Here is the chemical problem. The target surface is mostly greasy and aromatic: Trp105, Tyr106, Met107, Phe110, Val111 and Phe114 lie along one stretch, with Ile53, Met76 and Ile77 nearby. Around them sit the positive charges of Lys50, Lys75 and Lys117, and a few polar groups such as Asn74 and Ser113. A binder has to cover the greasy part with well-matched side chains and still satisfy the charged and polar rim.

The target is an SRPBCC family protein from Breznakia, possibly one domain of it: MAKVSIKQSVSCDIKDVWDVLLAVDKYPTWRSDVEKVEVVSDQVFIEYAKGGIATTFTVCVKDACTRWEFDIDNKMIQGHWVGLLKDKRSHTELEFTEDITPKKWYMKPFVKSFLMKTQKQFMADLVAYIK

The binder is a nanobody, which meets its target through three loops, CDR1, CDR2 and CDR3. The starting design is: QVQLVESGGGSVQAGGSLRLSCVASGDISSILHMGWFRQAPGKEREGVAALWRGGGSTYYADSVKGRFTVSLDNAKNTVYLQMNSLKPEDTALYYCAAGVNLTDDVLSARAYNYWGQGTQVTVSA

Residues are numbered sequentially along each chain. All structures here are modelled, and every change in binding is a computer model's judgment of a predicted interface, not a measurement.

In the starting model, the binder's Leu32 (CDR1) sits against target Met107, Phe110 and Phe114. Trp52 (CDR2) covers Met76, Tyr106 and Met107, and Arg53 lies on Phe110. In CDR3, Leu102 fills the space by Ile53, Met76, Ile77 and Phe114, while Asp104 forms a salt bridge with Lys75. This design is the first baseline. Each trial edits the current baseline, and an edit is carried forward only if the prediction improves.

## Trial 1: Gly55Leu

Gly55 is in CDR2, beside target Trp105 and Tyr106 but making only slight contact with them. Is Gly55Leu likely to strengthen binding?

Result: No, it probably weakens it. The baseline stays as it was. Leu55 does gain contact with Trp105, Tyr106 and Pro109, and the binder's Ser57 now reaches Tyr106. Elsewhere, Leu102 loses its contact with Ile53. A plausible reading is that the bulk added at position 55 costs more than its new greasy contacts return.

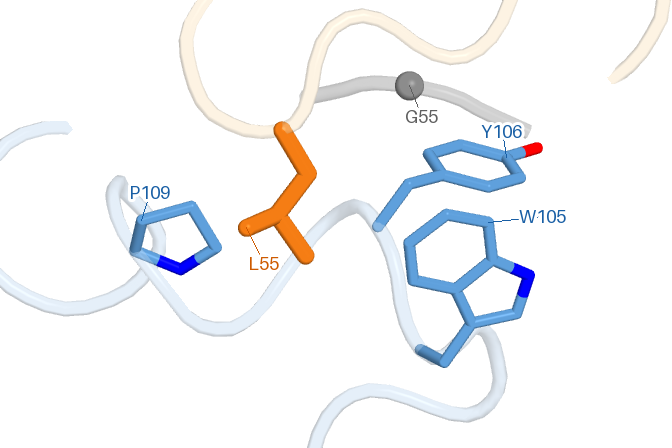
Close-up of Gly55Leu, with the old side chain in gray, the new one in orange and target residues Trp105, Tyr106 and Pro109 in blue. Here and below, any dashes link polar atoms that lie close in one sampled model; only those that persist from model to model count as bonds in the text.

## Trial 2: Ile28Thr

Ile28 is in CDR1 and has no steady contact with the target. Does Ile28Thr, which swaps a greasy side chain for a smaller polar one, leave the target bound more firmly than the baseline does?

Result: No, just as firmly, by the model's estimate. The baseline is kept. Thr28 has no steady target contact either, so the interface has little reason to respond, and the prediction agrees.

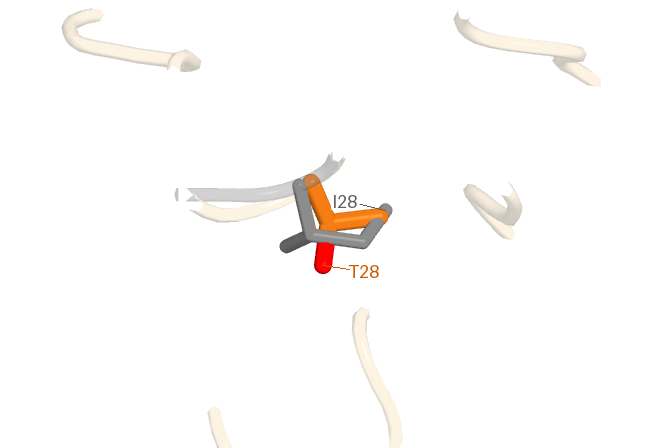
Close-up of Ile28Thr, where no target residue is close enough to be drawn.

## Trial 3: Val100Tyr

Val100 is in CDR3, near target Phe114 and Lys117, with only a glancing touch on each. Does Val100Tyr undermine what the baseline already does well against the target?

Result: No, it is predicted to build on it, and Tyr100 joins the baseline. The new side chain rests on Lys117. In CDR1, the backbone of Ser29 gains a hydrogen bond to Ser113, and Ser30 now touches Ser113 and Lys117. Trp52 gives up Met107. The likely reason is size and aromaticity: tyrosine is long enough to make real contact where valine could not, and an aromatic ring sits well against a lysine.

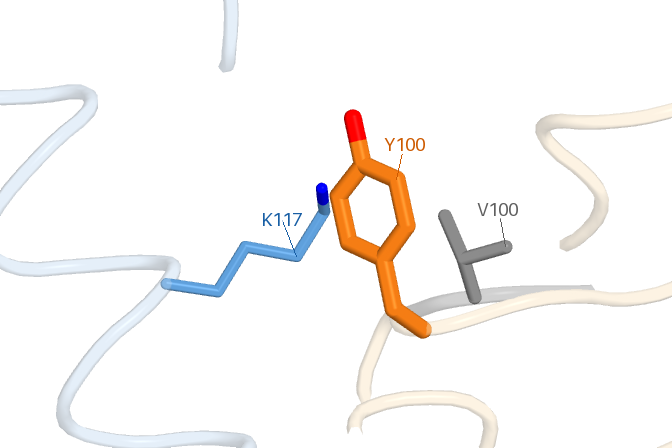
Close-up of Val100Tyr, with target residue Lys117 drawn.

## Trial 4: Leu32Phe with Arg110Glu

Two edits arrive together. Leu32, in CDR1, covers target Met107, Phe110 and Phe114. Arg110, in CDR3, makes a salt bridge with target Glu35 and a hydrogen bond to the backbone of Lys50. Would ordering Leu32Phe with Arg110Glu give a better binder than the baseline?

Result: Yes, a better binder is expected, and both edits are carried forward. Phe32 keeps all three of leucine's contacts and adds Val111. Glu110 loses both of arginine's polar links and merely touches Gly51. Nearby, Ser30 and Tyr100 gain Phe114, and the side chain of Ser29 now bonds to Ser113 in place of its backbone. Ser30 leaves Lys117, and Leu102 leaves Met107. The larger aromatic ring plausibly suits this greasy patch, but the trial cannot divide the credit between the two edits, and the contacts do not show why losing the salt bridge is tolerated.

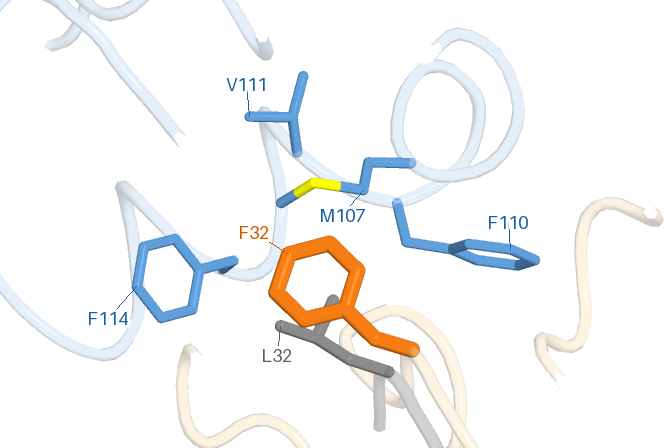
Close-up of Leu32Phe, with target residues Met107, Phe110, Val111 and Phe114 drawn.

## Trial 5: Asn113Asp

Asn113 is in CDR3 but has no steady contact with the target. Does Asn113Asp, which adds a negative charge at nearly the same size, strengthen or weaken the complex with the target?

Result: It weakens it, and by a large margin in the prediction. The baseline stands. Asp113 touches the target no more than asparagine did, and no other contact changes, so the contacts do not explain the drop. A residue away from the interface can still matter to the prediction.

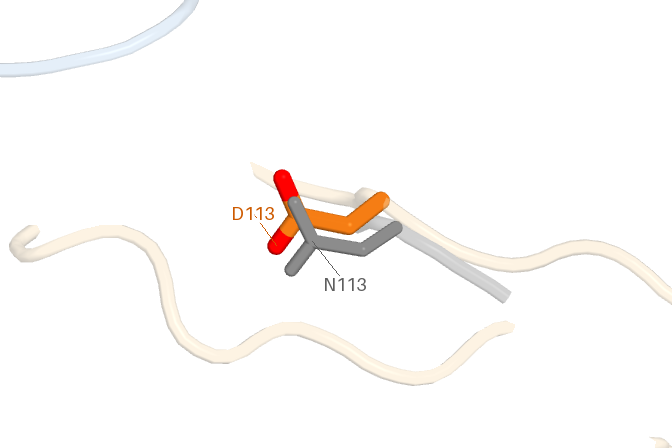
Close-up of Asn113Asp, where no target residue is close enough to be drawn.

## Trial 6: Gly55Tyr

Position 55 in CDR2 returns, now with an aromatic side chain next to target Trp105 and Tyr106. Is Gly55Tyr likely to strengthen binding?

Result: No, it probably weakens it severely, and Gly55 remains. Tyr55 gains Trp105, Tyr106 and Pro109, the same three residues leucine reached. Ser30 regains Lys117, but both Ser30 and Tyr100 lose Phe114. As with leucine, bulk at position 55 seems to cost more than its own contacts are worth.

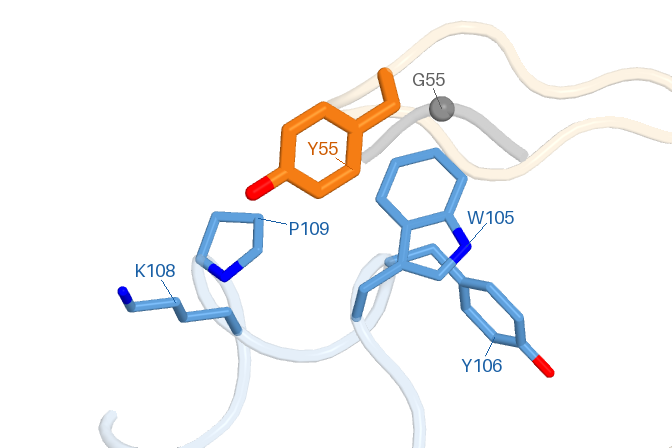
Close-up of Gly55Tyr, with target residues Trp105, Tyr106, Lys108 and Pro109 drawn.

## Trial 7: Trp52Phe

Trp52, in CDR2, covers target Met76 and Tyr106 in the current baseline. Does Trp52Phe leave the target bound more firmly than the baseline does?

Result: No, less firmly, according to the prediction, so Trp52 stays. Phe52 still meets Tyr106 but no longer reaches Met76. Both side chains are aromatic, so the difference is probably one of size: the smaller ring covers less greasy surface.

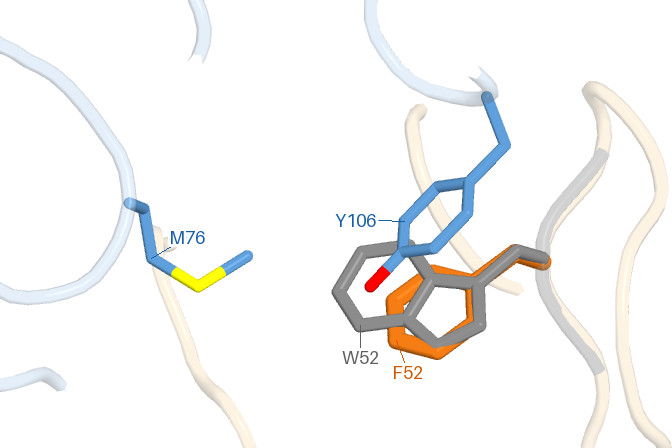
Close-up of Trp52Phe, with target residues Met76 and Tyr106 drawn.

## Trial 8: Ser30Phe

Ser30, in CDR1, touches target Ser113 and Phe114. Does Ser30Phe undermine what the baseline already does well against the target?

Result: No, it is predicted to build on it, and Phe30 enters the baseline. The new ring keeps Ser113 and Phe114 and adds Lys117. In CDR3, the side chain of Asn101 gains hydrogen bonds to the backbones of Lys50 and Gly51 and touches Gly51, while Glu110 lets Gly51 go. Phenylalanine probably helps because it offers a broad aromatic surface to both Phe114 and the lysine, which a small polar serine cannot.

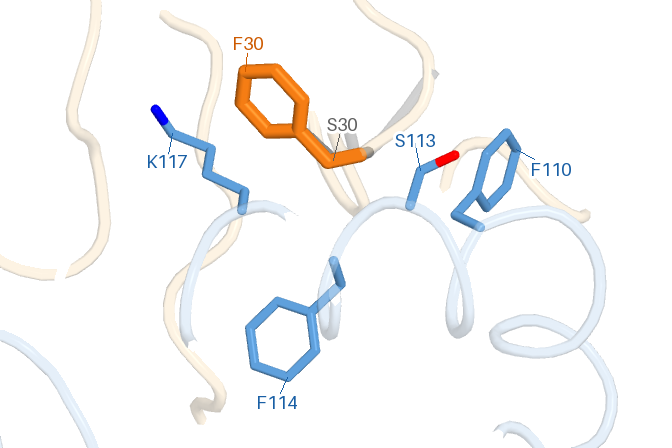
Close-up of Ser30Phe, with target residues Phe110, Ser113, Phe114 and Lys117 drawn.

## Trial 9: Gly54Ser

Gly54, in CDR2, lies close to target Trp105, Tyr106 and Phe110 with only faint contact. Would ordering Gly54Ser give a better binder than the baseline?

Result: No, a much worse binder is expected, and the baseline is unchanged. Ser54 gains a hydrogen bond to the backbone of Tyr106 and contacts Tyr106 and Pro109. Against that, Trp52 loses Met76, and Asn101 loses its hydrogen bonds to Lys50 and Gly51. Even a small side chain here may take up room that the neighboring contacts need.

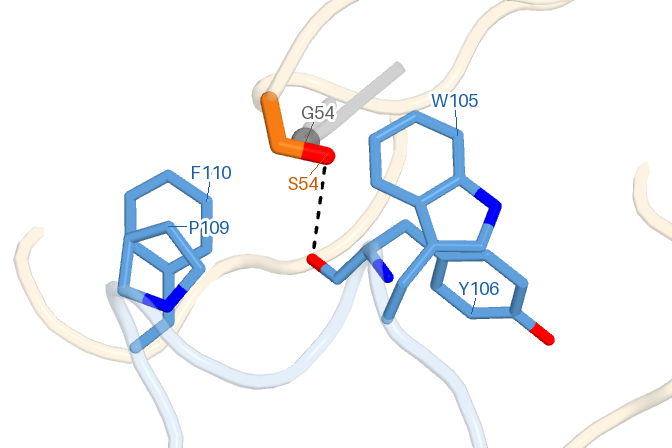
Close-up of Gly54Ser, with target residues Trp105, Tyr106, Pro109 and Phe110 drawn.

## Trial 10: Gly54Tyr

The same CDR2 glycine is now replaced by a large aromatic residue, facing target Pro109 and Phe110. Does Gly54Tyr strengthen or weaken the complex with the target?

Result: It weakens it, again by a large predicted margin, and Gly54 is kept. Tyr54 contacts Pro109 and Phe110, but Phe30 loses Phe114 and Phe32 loses Val111. Small or large, a side chain at position 54 appears to gain its own contacts at the expense of better ones.

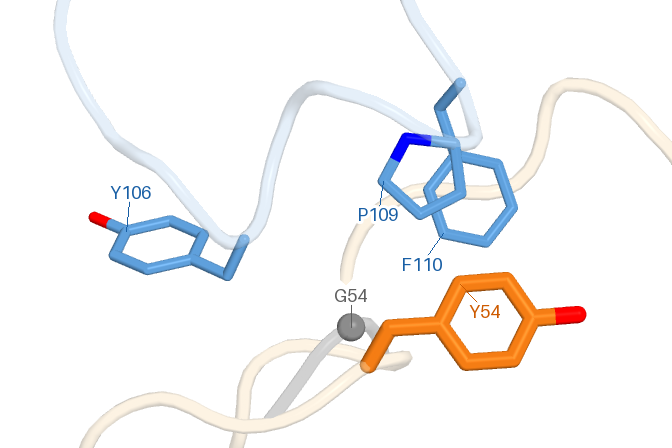
Close-up of Gly54Tyr, with target residues Tyr106, Pro109 and Phe110 drawn.

## Trial 11: Asp104Thr

Asp104, in CDR3, holds a salt bridge with target Lys75. Is Asp104Thr, which removes the negative charge, likely to strengthen binding?

Result: No, it is probably neutral, and the baseline keeps Asp104. Thr104 still touches Lys75, but without the salt bridge. Asn101 loses its hold on Gly51, and the backbone hydrogen bond between Leu102 and target Ile53 disappears. These losses would suggest a penalty, and the contacts do not explain why none is predicted.

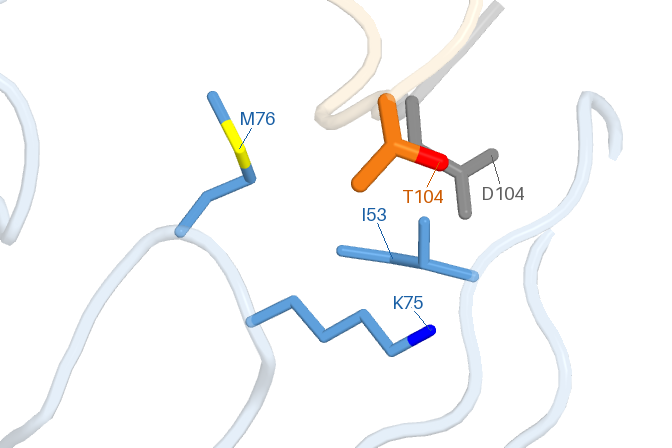
Close-up of Asp104Thr, with target residues Ile53, Lys75 and Met76 drawn.

## Trial 12: Phe30Leu with Arg53Lys

Phe30, in CDR1, covers target Ser113, Phe114 and Lys117; Arg53, in CDR2, lies on Phe110. Does the pair Phe30Leu and Arg53Lys leave the target bound more firmly than the baseline does?

Result: No, far less firmly in the prediction, and neither edit is kept. Leu30 retains Ser113 and Lys117 but loses Phe114, while Lys53 still rests on Phe110. Ser29 loses its hydrogen bond to Ser113, Phe32 loses Val111 and Tyr100 loses Phe114. Leu102 gains Met107, and Asp104 settles more fully on Lys75. Losing the aromatic ring at position 30 may contribute, but the two edits are not separated.

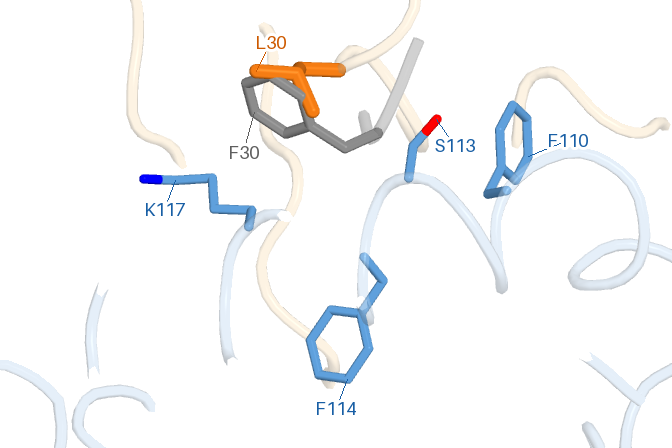
Close-up of Phe30Leu, with target residues Phe110, Ser113, Phe114 and Lys117 drawn.

## Trial 13: Phe30His with Thr103Glu

Phe30 is edited again, this time with Thr103, a CDR3 residue that only brushes target Gly51, Ile53 and Met76. Does the pair Phe30His and Thr103Glu undermine what the baseline already does well against the target?

Result: Yes, it is predicted to undermine it badly, so the baseline stands. Glu103 gains a salt bridge with Lys75, as opposite charges should allow. But the binder shifts on the target, His30 has no steady contact, and Asn101 loses its links to Lys50 and Gly51. One new salt bridge does not seem to repay those losses, though the trial cannot say which edit does the harm.

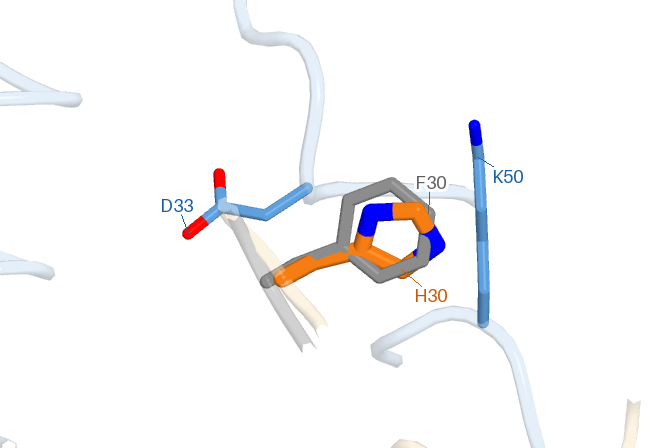
Close-up of Phe30His, with the old binder laid onto the new pose and target residues Asp33 and Lys50 drawn.

## Trial 14: Leu102Thr

Leu102, in CDR3, fills the space by target Ile53, Met76, Ile77 and Phe114, and its backbone bonds to that of Ile53. Would ordering Leu102Thr give a better binder than the baseline?

Result: No, an equivalent binder is expected, and Leu102 is retained. Thr102 keeps Met76, Ile77 and Phe114 and gains a hydrogen bond to Asn74, but loses both links to Ile53. Asn101 leaves Lys50 and Gly51 for Ile53, which Thr103 also now touches, and Trp52 gains Met107. The new polar and greasy contacts plausibly offset the lost ones.

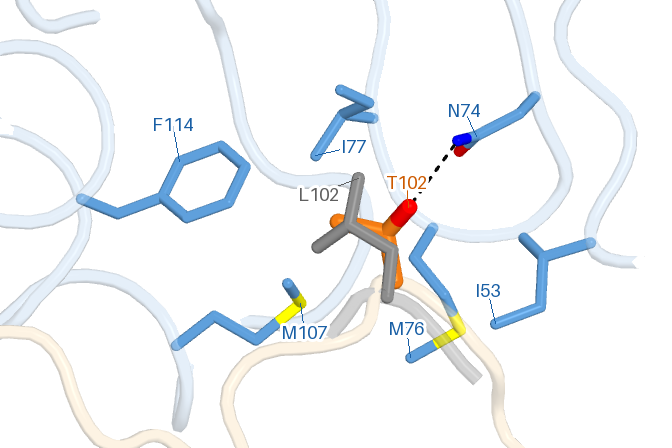
Close-up of Leu102Thr, with target residues Ile53, Asn74, Met76, Ile77, Met107 and Phe114 drawn.

## Trial 15: Phe32Pro

Phe32, in CDR1, covers target Met107, Phe110, Val111 and Phe114. Does Phe32Pro strengthen or weaken the complex with the target?

Result: It weakens it, by a large predicted margin, and Phe32 stays. Pro32 keeps Met107 and Phe110 but loses Val111 and Phe114. Phe30 also loses Phe114, and Asn101 loses its hydrogen bond to Gly51, while Trp52 gains Met107. Proline is smaller and not aromatic, so it probably covers too little of this patch.

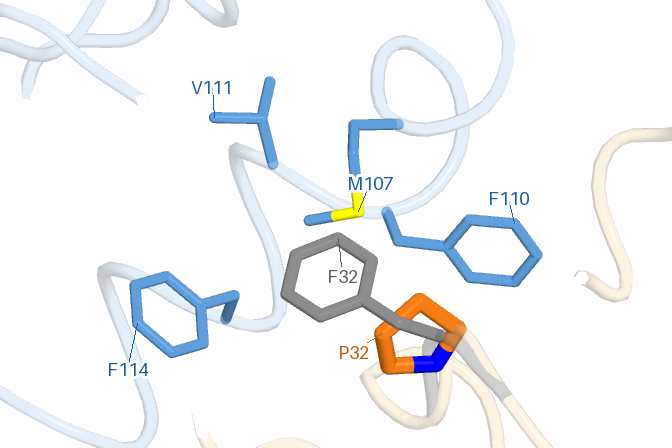
Close-up of Phe32Pro, with target residues Met107, Phe110, Val111 and Phe114 drawn.

## The overall best

The best design is the baseline reached with Ser30Phe. It carries Ser30Phe, Leu32Phe, Val100Tyr and Arg110Glu, and is predicted to bind far better than the start: QVQLVESGGGSVQAGGSLRLSCVASGDISFIFHMGWFRQAPGKEREGVAALWRGGGSTYYADSVKGRFTVSLDNAKNTVYLQMNSLKPEDTALYYCAAGYNLTDDVLSAEAYNYWGQGTQVTVSA

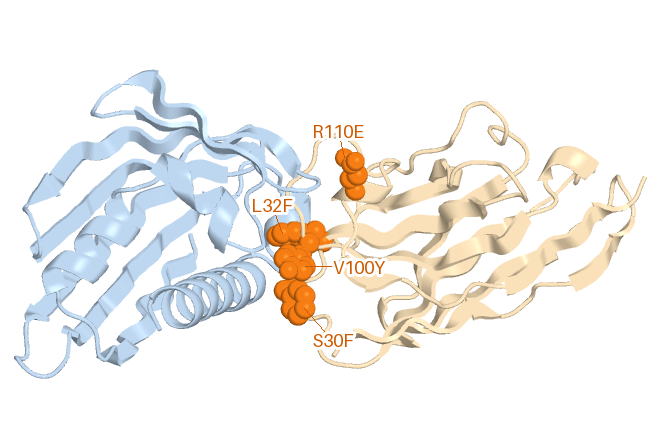
The whole final complex, with the target in pale blue, the binder in pale orange and the side chains that differ from the start as orange spheres.

## What this target wants from a binder

The predictions favor aromatic side chains over the greasy helical stretch. Position 30 favors phenylalanine, against Phe114 and Lys117: it improves on serine, while leucine and histidine fare far worse, each alongside a second edit. Position 32 also favors phenylalanine. Proline there is much worse, though the gain over leucine came together with Arg110Glu. Position 52 favors tryptophan, whose size reaches both Met76 and Tyr106, and position 100 favors tyrosine over valine, beside Phe114 and Lys117.

CDR3 is more forgiving in places. Position 102 accepts leucine or threonine against Met76, Ile77 and Phe114. At position 104, aspartate pairs with Lys75, yet threonine is predicted to do as well, so that salt bridge is not shown to be essential.

The predictions advise against any side chain at positions 54 and 55, where every replacement for glycine gains contacts of its own and still loses overall. They also favor leaving Asn113 alone, though the contacts give no reason. The wider lesson is that a new contact is worth having only if the existing ones survive it.